The target was a DUF2141 domain-containing protein from Sphingomonadales. Its binding site consisted mostly of loops, together with hydrophobic strand residues and a short polar stretch of helix.

Target sequence: MAFEHLLPLATSIFLAAAAPGTTLDLPISNARNTKGVFHICVTAAERQFPDCSKDPAAIKRTVAATTRSVRIGGIPAGRYAVTLFHDENNNQRLDTMLGIPREGFGFSRNPAVRFGAPKFRQVEFQLVPGNNSQPIHLQYLL

The binder was a nanobody with this starting sequence: QVQLVESGGGLVQVGGSLRLSCVVSGSDFSGLSLGWYRQAPGKRREMVADIPLGIARNYAGSVKGRFTISRDNAKKTSYLQMNNVKPEDTGVYYCRLVLGGTYWGQGTQVTVSS

The two are predicted to dock like this:
């Protein structure tokens, strides 16, 4: 008397190894207050820079303005720029007075801002496999 | 010297569409704070749309969802796409640059007829 036990086929789910990627840490400093949110964009699209809305591959984050650092994983290695603005009243705008920003903004590598956003080359940085850090210092013109 | 030249104005029927262009010369275009303003007869010049520092899009409440500001860095051109136009959109439309000075174009007339 032999019982044939049909063992169920173990479904081996082969998890594809995640493509080699990067982790980006964005320390945020010089916020004049903690009202509202930060809008953050990580983009490799030099042609469209600084306009994040034109890059469908841009990594976008909205975080509370109490946030002191944002960590973003799984970013393909490559050259990127970061834009940030402090939306103090949470109206999804960079508010202006007579066209001059009234709210804070920042860019990777923290260049001085004079006529407008810096060029991509002035703010681009390399993301390499593993951990990367790019501090963002908010600027307020008004 | 920075110069701004608007074009694309004209007569448009209520509910129609029109695209305004602003060609910029004499400056590095890609990061500039660009805006579109309008002045209706008997009214103050008002902001319609702008892109402060090139990083965020702002619209006046009266045009949000109907107008779109955009730019083409290779052509040094800003566009204002006007859809579903209304009689109150009639006026002279100006493009503007800020930061490092305030520069205006000559204006282009938009007239919305019923």
């Amino acid at each position: 008397m032999a019982f044939e036990h049909l063992l169920p086929l173990a479904t081996s789910i082969f998890l594809a190894a995640a493509a080699p990627g990067t982790t980006l840490d964005l320390p945020i400093s010089n916020a004049r207050n903690t009202k509202g949110v930060f809008h953050i964009c990580v983009t490799a699209a030099e042609r469209q820079f600084p306009d994040c809305s034109k890059d469908p591959a841009a990594i976008k984050r909205t975080v509370a303005a109490t946030t002191r650092s944002v960590r973003i994983g799984g970013i393909p290695a490559g050259r990127y720029a970061v834009t940030l603005f402090h939306d103090e009243n949470n109206n999804q705008r960079l508010d202006t007075m007579l066209g001059i920003p009234r709210e804070g903004f920042g860019f990777s590598r923290n260049p001085a801002v004079r006529f407008g956003a810096p060029k991509f080359r002035q703010v681009e940085f390399q993301l390499v496999p593993g951990n990367n850090s790019q501090p963002i210092h908010l600027q307020y013109l008004l | 010297q920075v110069q701004l030249v608007e074009s694309g104005g004209g007569l448009v029927q209520v509910g129609g569409s029109l695209r305004l262009s602003c060609v910029v010369s004499g400056s590095d275009f890609s990061g500039l704070s660009l805006g579109w303003y309008r002045q209706a007869p008997g009214k103050r010049r008002e902001m319609v749309a702008d892109i402060p520092l090139g990083i965020a899009r702002n619209y006046a409440g009266s045009v949000k969802g109907r107008f779109t500001i955009s730019r083409d860095n290779a052509k040094k051109t800003s566009y204002l796409q006007m859809n579903n136009v209304k009689p109150e959109d009639t006026g002279v439309y100006y493009c503007r640059l800020v930061l490092g000075g305030t520069y205006w174009g000559q204006g282009t007339q938009v007239t919305v007829s019923s």

Residues are numbered sequentially along each chain, without an antibody numbering scheme. All structures and effects on binding were computed rather than measured. Each mutant was made from the baseline, the best design up to that point.

If G54T were made in CDR2, binding would probably be about the same. Gly54 lay at the edge of target Pro50 and Asp51, and threonine settled against the proline. Binder Leu53 gained contact with target Val113, but polar links to target Lys119 and Ser53 were lost, perhaps cancelling the gain. The starting design remained the baseline.

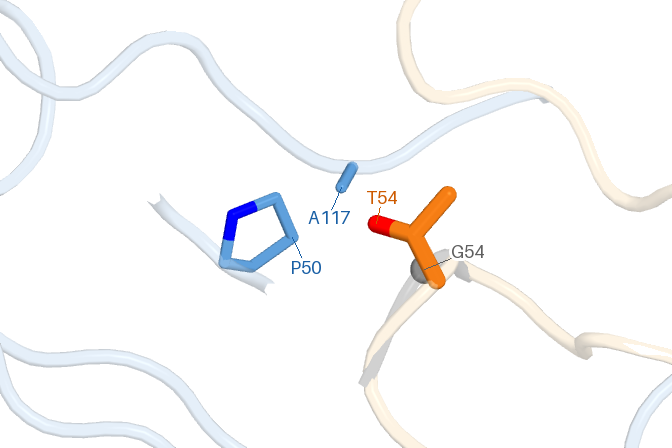
G54T near target Pro50 and Ala117, with the old side chain gray, the new one orange and target residues blue. Only one of the repeated predictions is pictured each time, with dashes for its possible hydrogen bonds; the text follows the consensus of the predictions, so the two can differ.

On this prediction, D28E with V98T would make binding stronger. In CDR1, Glu28 preserved the salt bridge to target Lys119. In CDR3, Thr98 still rested on target Gly99 and added a hydrogen bond to the backbone of Leu98. Threonine offers a hydroxyl within a valine-like shape, a plausible advantage, although neither substitution was tested alone. Both entered the baseline.

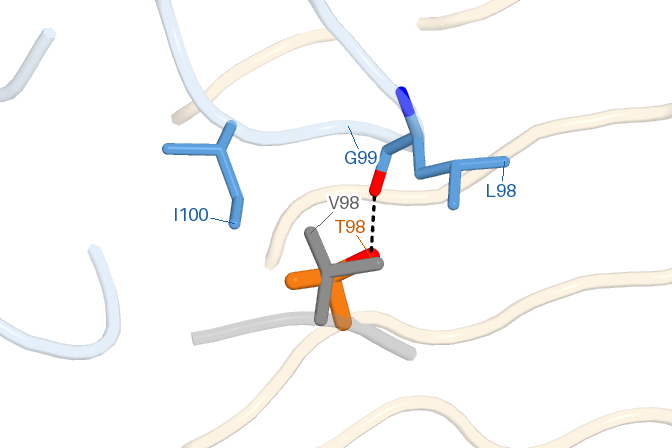
V98T beside target Leu98, Gly99 and Ile100.

When it came to L32R with S33W in CDR1, predicted binding got far worse. Leu32 had grazed target Phe115 and Gly116, while Ser33 hydrogen-bonded to the backbone of target Gly99. Tryptophan may have been too bulky so near the main chain, but the mutant could not be placed reliably and was discarded.

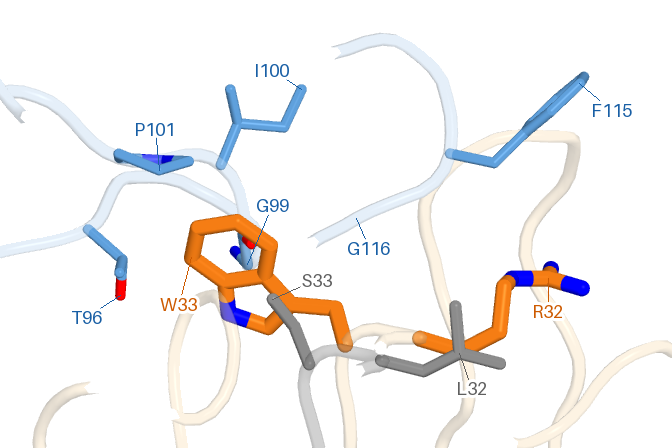
L32R and S33W near target Gly99, Pro101, Phe115 and Gly116.

With D50N and L53G in CDR2, the modelled binder engaged the target far worse than the baseline did. Asp50 had hydrogen-bonded to target Thr96, and Leu53 had covered target Pro101, Phe105 and Gly116. No dependable binding arrangement emerged. Removing a hydrophobic side chain was a likely cost, though the lost charge could also have mattered. Neither substitution was kept.

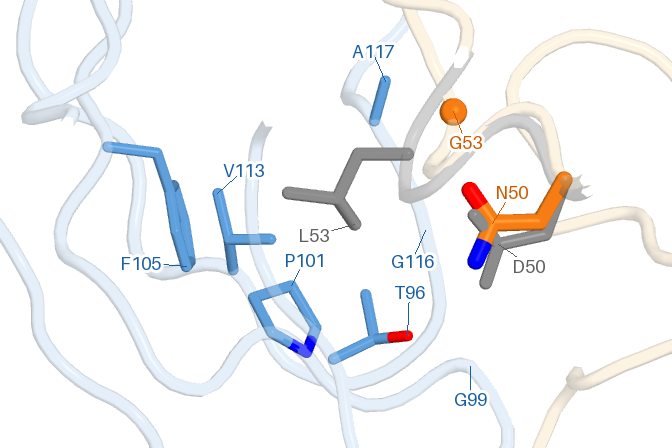
D50N and L53G, laid onto the earlier pose, near target Thr96, Pro101 and Phe105.

With G31P and G54S, the binder was predicted to hold the target about as firmly. Proline, which lacks an amide hydrogen, gave up the backbone hydrogen bond from CDR1 Gly31 to target Ala117, but binder Ser30 formed one instead, apparently compensating. Ser54 leaned on target Pro50, as threonine had. The baseline was unchanged.

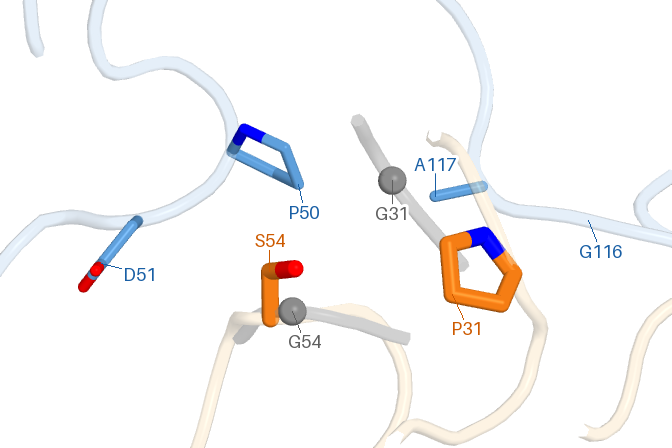
G31P and G54S with target Pro50, Asp51, Gly116 and Ala117.

Computed binding by the S30R and L53V mutant trailed that of the baseline. Ser30 had no stable partner, and arginine only skimmed target Phe49 and Lys119. Val53 retained target Pro101 and Phe105 but no longer reached Gly116, suggesting that leucine's length was useful. Binder Thr98 also lost its packing against target Gly99. The pair was dropped.

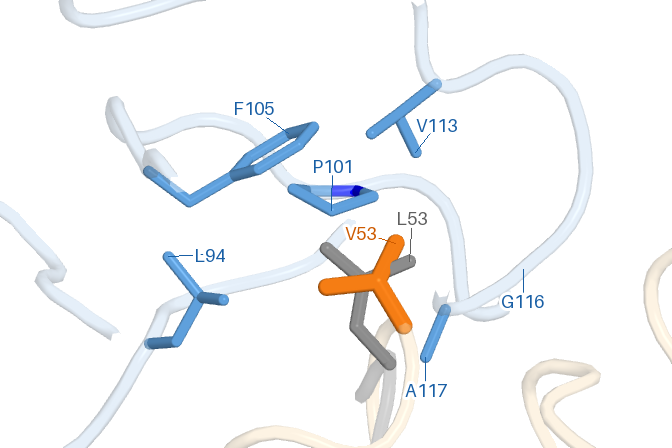
L53V among target Pro101, Phe105 and Gly116.

If S33N and N58Y were made, binding would probably be severely compromised. Both original residues bonded to target backbone, Ser33 at Gly99 and CDR2 Asn58 at Leu94, and Asn58 also lay against target Arg93. Larger side chains may have disrupted these close fits, but the mutant's placement was too uncertain to tell. It was set aside.

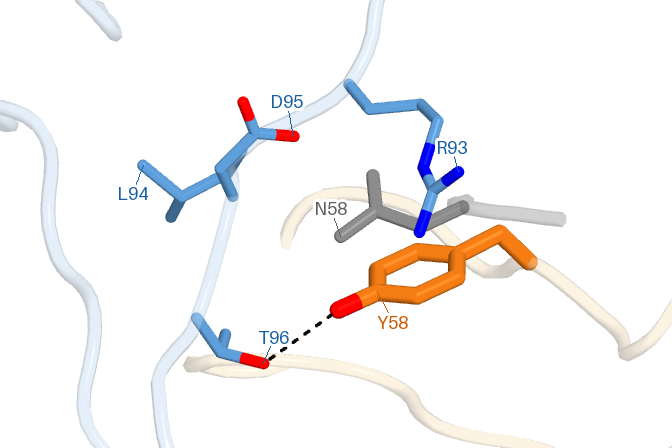
N58Y beside target Arg93, Leu94, Asp95 and Thr96.

By the prediction, S33D with R96P would make binding weaker. Asp33 still touched target Gly99 but lost serine's hydrogen bond, and proline removed the contact between CDR3 Arg96 and target Leu98. Binder Thr98 also ceased packing against Gly99. The grip on this target loop seemed to loosen, and the baseline stood.

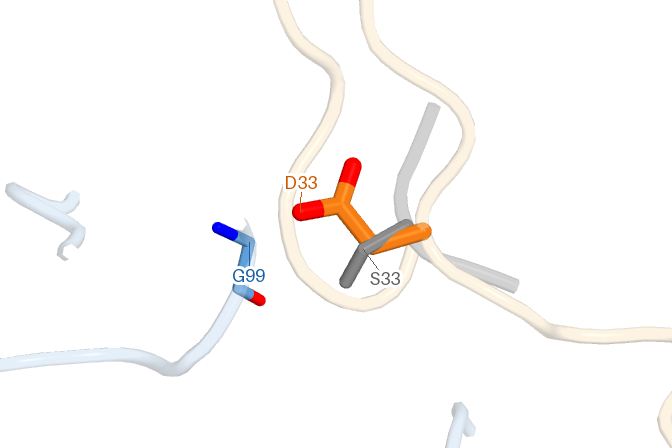
S33D next to target Gly99.

As for G31S, predicted binding got better. Ser31 only brushed target residues 115 to 117 and lost glycine's backbone hydrogen bond to Ala117. New hydrogen bonds appeared elsewhere, joining binder Ser30, Arg71 and Asn73 to target Ala117, Lys54 and Arg47, respectively. The benefit was therefore probably indirect, a shift in seating that brought the framework into play. G31S joined the baseline.

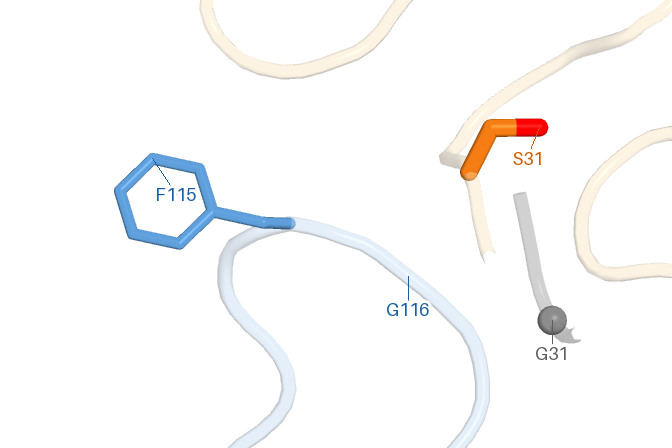
G31S near target Phe115 and Gly116, with the old binder laid onto the new pose.

With S33T and G100M in place, the target was expected to be engaged less well. In CDR3, Met100 packed against target Phe115, which glycine had scarcely reached. However, Thr33 kept only a trace of serine's contact with target Gly99, binder Ser30 lost its bond to target Ala117, and binder Leu32 left Phe115. The CDR1 losses may have outweighed the gain, and neither substitution was retained.

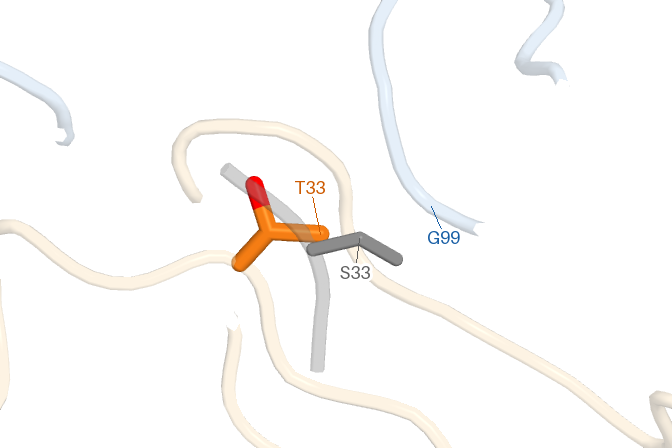
S33T next to target Gly99.

With L53Y and N58W, the modelled binder held the target far less firmly. Large aromatic groups replaced the leucine against target Pro101 and Phe105 and the asparagine bonded to target Leu94. Crowding at either site was plausible, but no trustworthy complex was available to show it. The mutant was rejected.

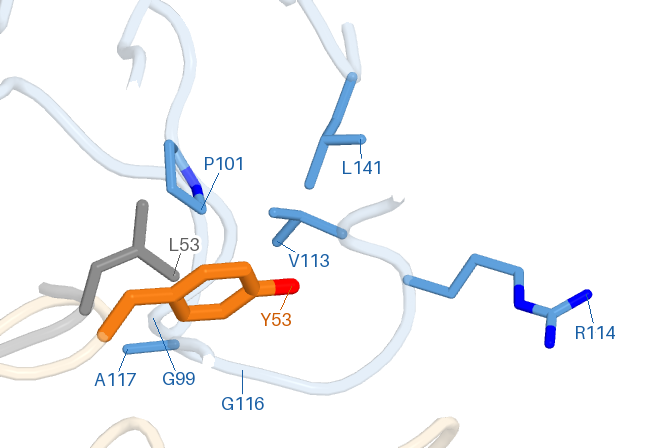
L53Y near target Pro101, Val113, Gly116 and Ala117.

Predicted binding by the L99Y and G100R mutant surpassed that of the baseline. Tyr99 maintained leucine's contact with target Phe115, and Arg100 now lay against that residue too. An aromatic ring and a long side chain with a flat cationic tip can both suit phenylalanine. The salt bridge from binder Glu28 to target Lys119, which had lapsed, also returned. Both substitutions were carried forward.

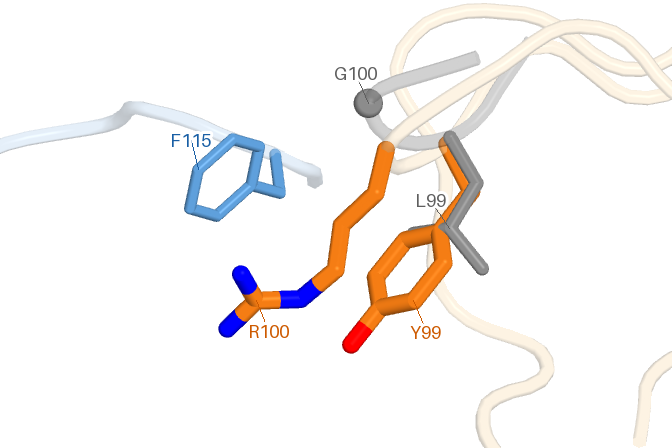
L99Y and G100R around target Phe115.

If T98M were made, binding would probably be little changed. Threonine had rested on target Gly99, whereas methionine reached neighbouring Ile100. This looked like an even exchange, and the baseline kept Thr98.

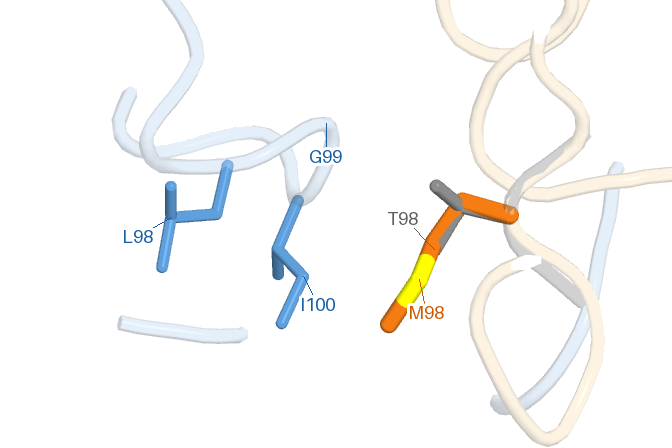
T98M beside target Leu98, Gly99 and Ile100.

On this prediction, I55L with Y99R would strengthen binding. In CDR2, Leu55 gave up target Pro50 but stayed against Thr83, Phe85, Leu94 and Phe107. Arg99 preserved the packing against target Phe115 and added a hydrogen bond to its backbone. Binder Leu53, Ala56 and Asn73 gained contacts with target Ala117, Arg93 and Gln48, respectively. Either substitution might have improved the fit, and both were adopted.

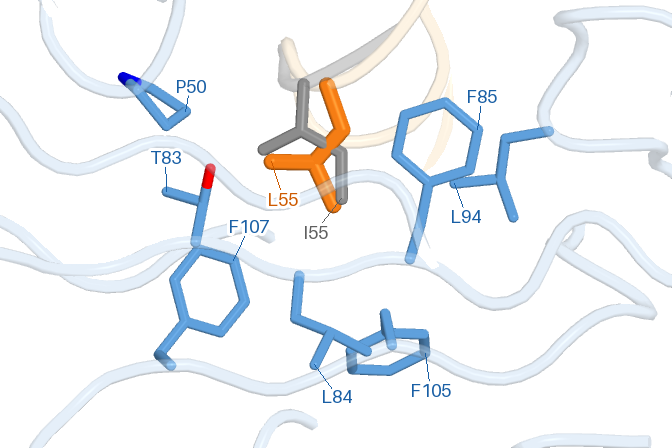
I55L among target Pro50, Thr83, Phe85, Leu94 and Phe107.

When it came to S30R with N58P, computed binding got far worse. Ser30 and Asn58 had bonded to the target backbone at Ala117 and Leu94, respectively. Proline cannot donate a hydrogen bond and may also have distorted CDR2, although the mutant's position on the target was unresolved. It was not kept.

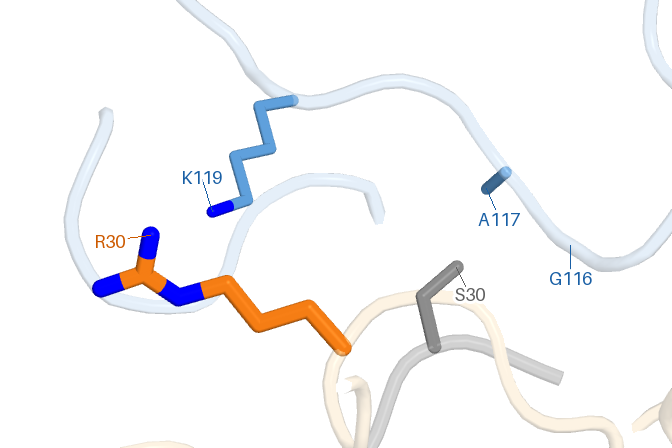
S30R, laid onto the earlier pose, near target Gly116, Ala117 and Lys119.

With G54L and R57G in CDR2, the target was predicted to be engaged far worse than by the baseline. Leu54 gained packing against target Pro50, but Gly57 forfeited arginine's salt bridge to target Asp51 and hydrogen bond to Ser53. Binder Leu55 picked up Pro50 while losing target Phe85, Leu94 and Phe107, suggesting that the loop had slipped from its hydrophobic seat. The baseline was retained.

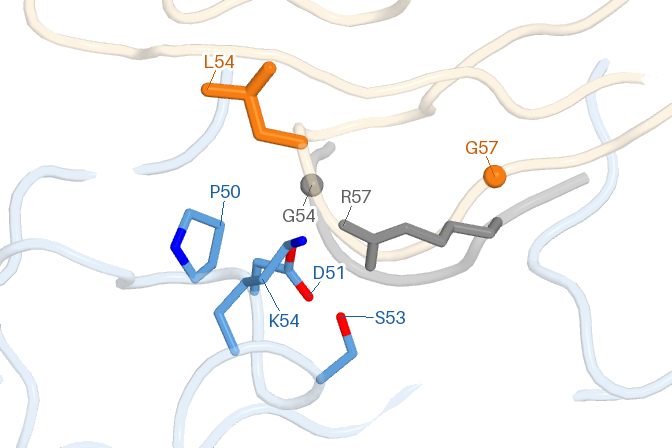
G54L and R57G near target Pro50, Asp51, Ser53 and Lys54.

The best design overall carried D28E, G31S, I55L, V98T, L99R and G100R, and its predicted binding was far better than that of the starting nanobody.

Final sequence: QVQLVESGGGLVQVGGSLRLSCVVSGSEFSSLSLGWYRQAPGKRREMVADIPLGLARNYAGSVKGRFTISRDNAKKTSYLQMNNVKPEDTGVYYCRLTRRGTYWGQGTQVTVSS

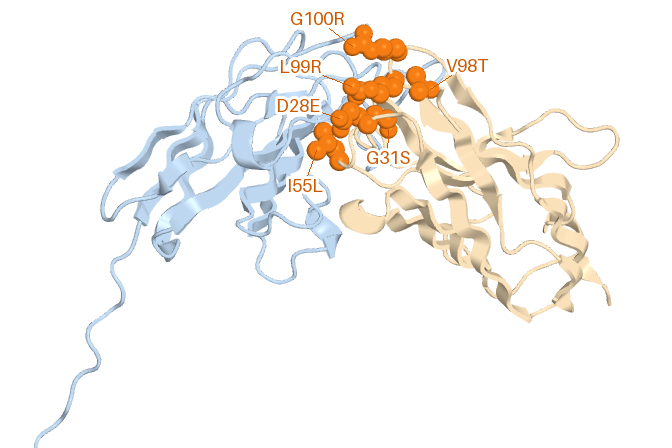
The final complex, with the target pale blue, the binder pale orange and the substituted side chains as orange spheres.

For this target, the predictions favored a hydrophobic CDR2 core, with Leu53 against target Pro101 and Phe105, and Leu55 against target Phe85, Leu94 and Phe107. Polar residues flanked it: Arg57 paired with target Asp51, while Ser30, Asn58 and framework Asn73 bonded to target backbone. In CDR1, serine was preferred to glycine at 31, the only gain isolated to one substitution. In CDR3, threonine or methionine served at 98, and the long arginines at 99 and 100 suited target Phe115.

The predictions disfavored mutants that shrank or enlarged binder Leu53, or replaced Ser33, Arg57 or Asn58. Each such mutant carried a second substitution, so these cautions remain inferences. Extra packing from binder position 54 brought no evident benefit. The favored binder kept its CDR2 core and small Ser33, and built backbone hydrogen bonds and contact with target Phe115 around them.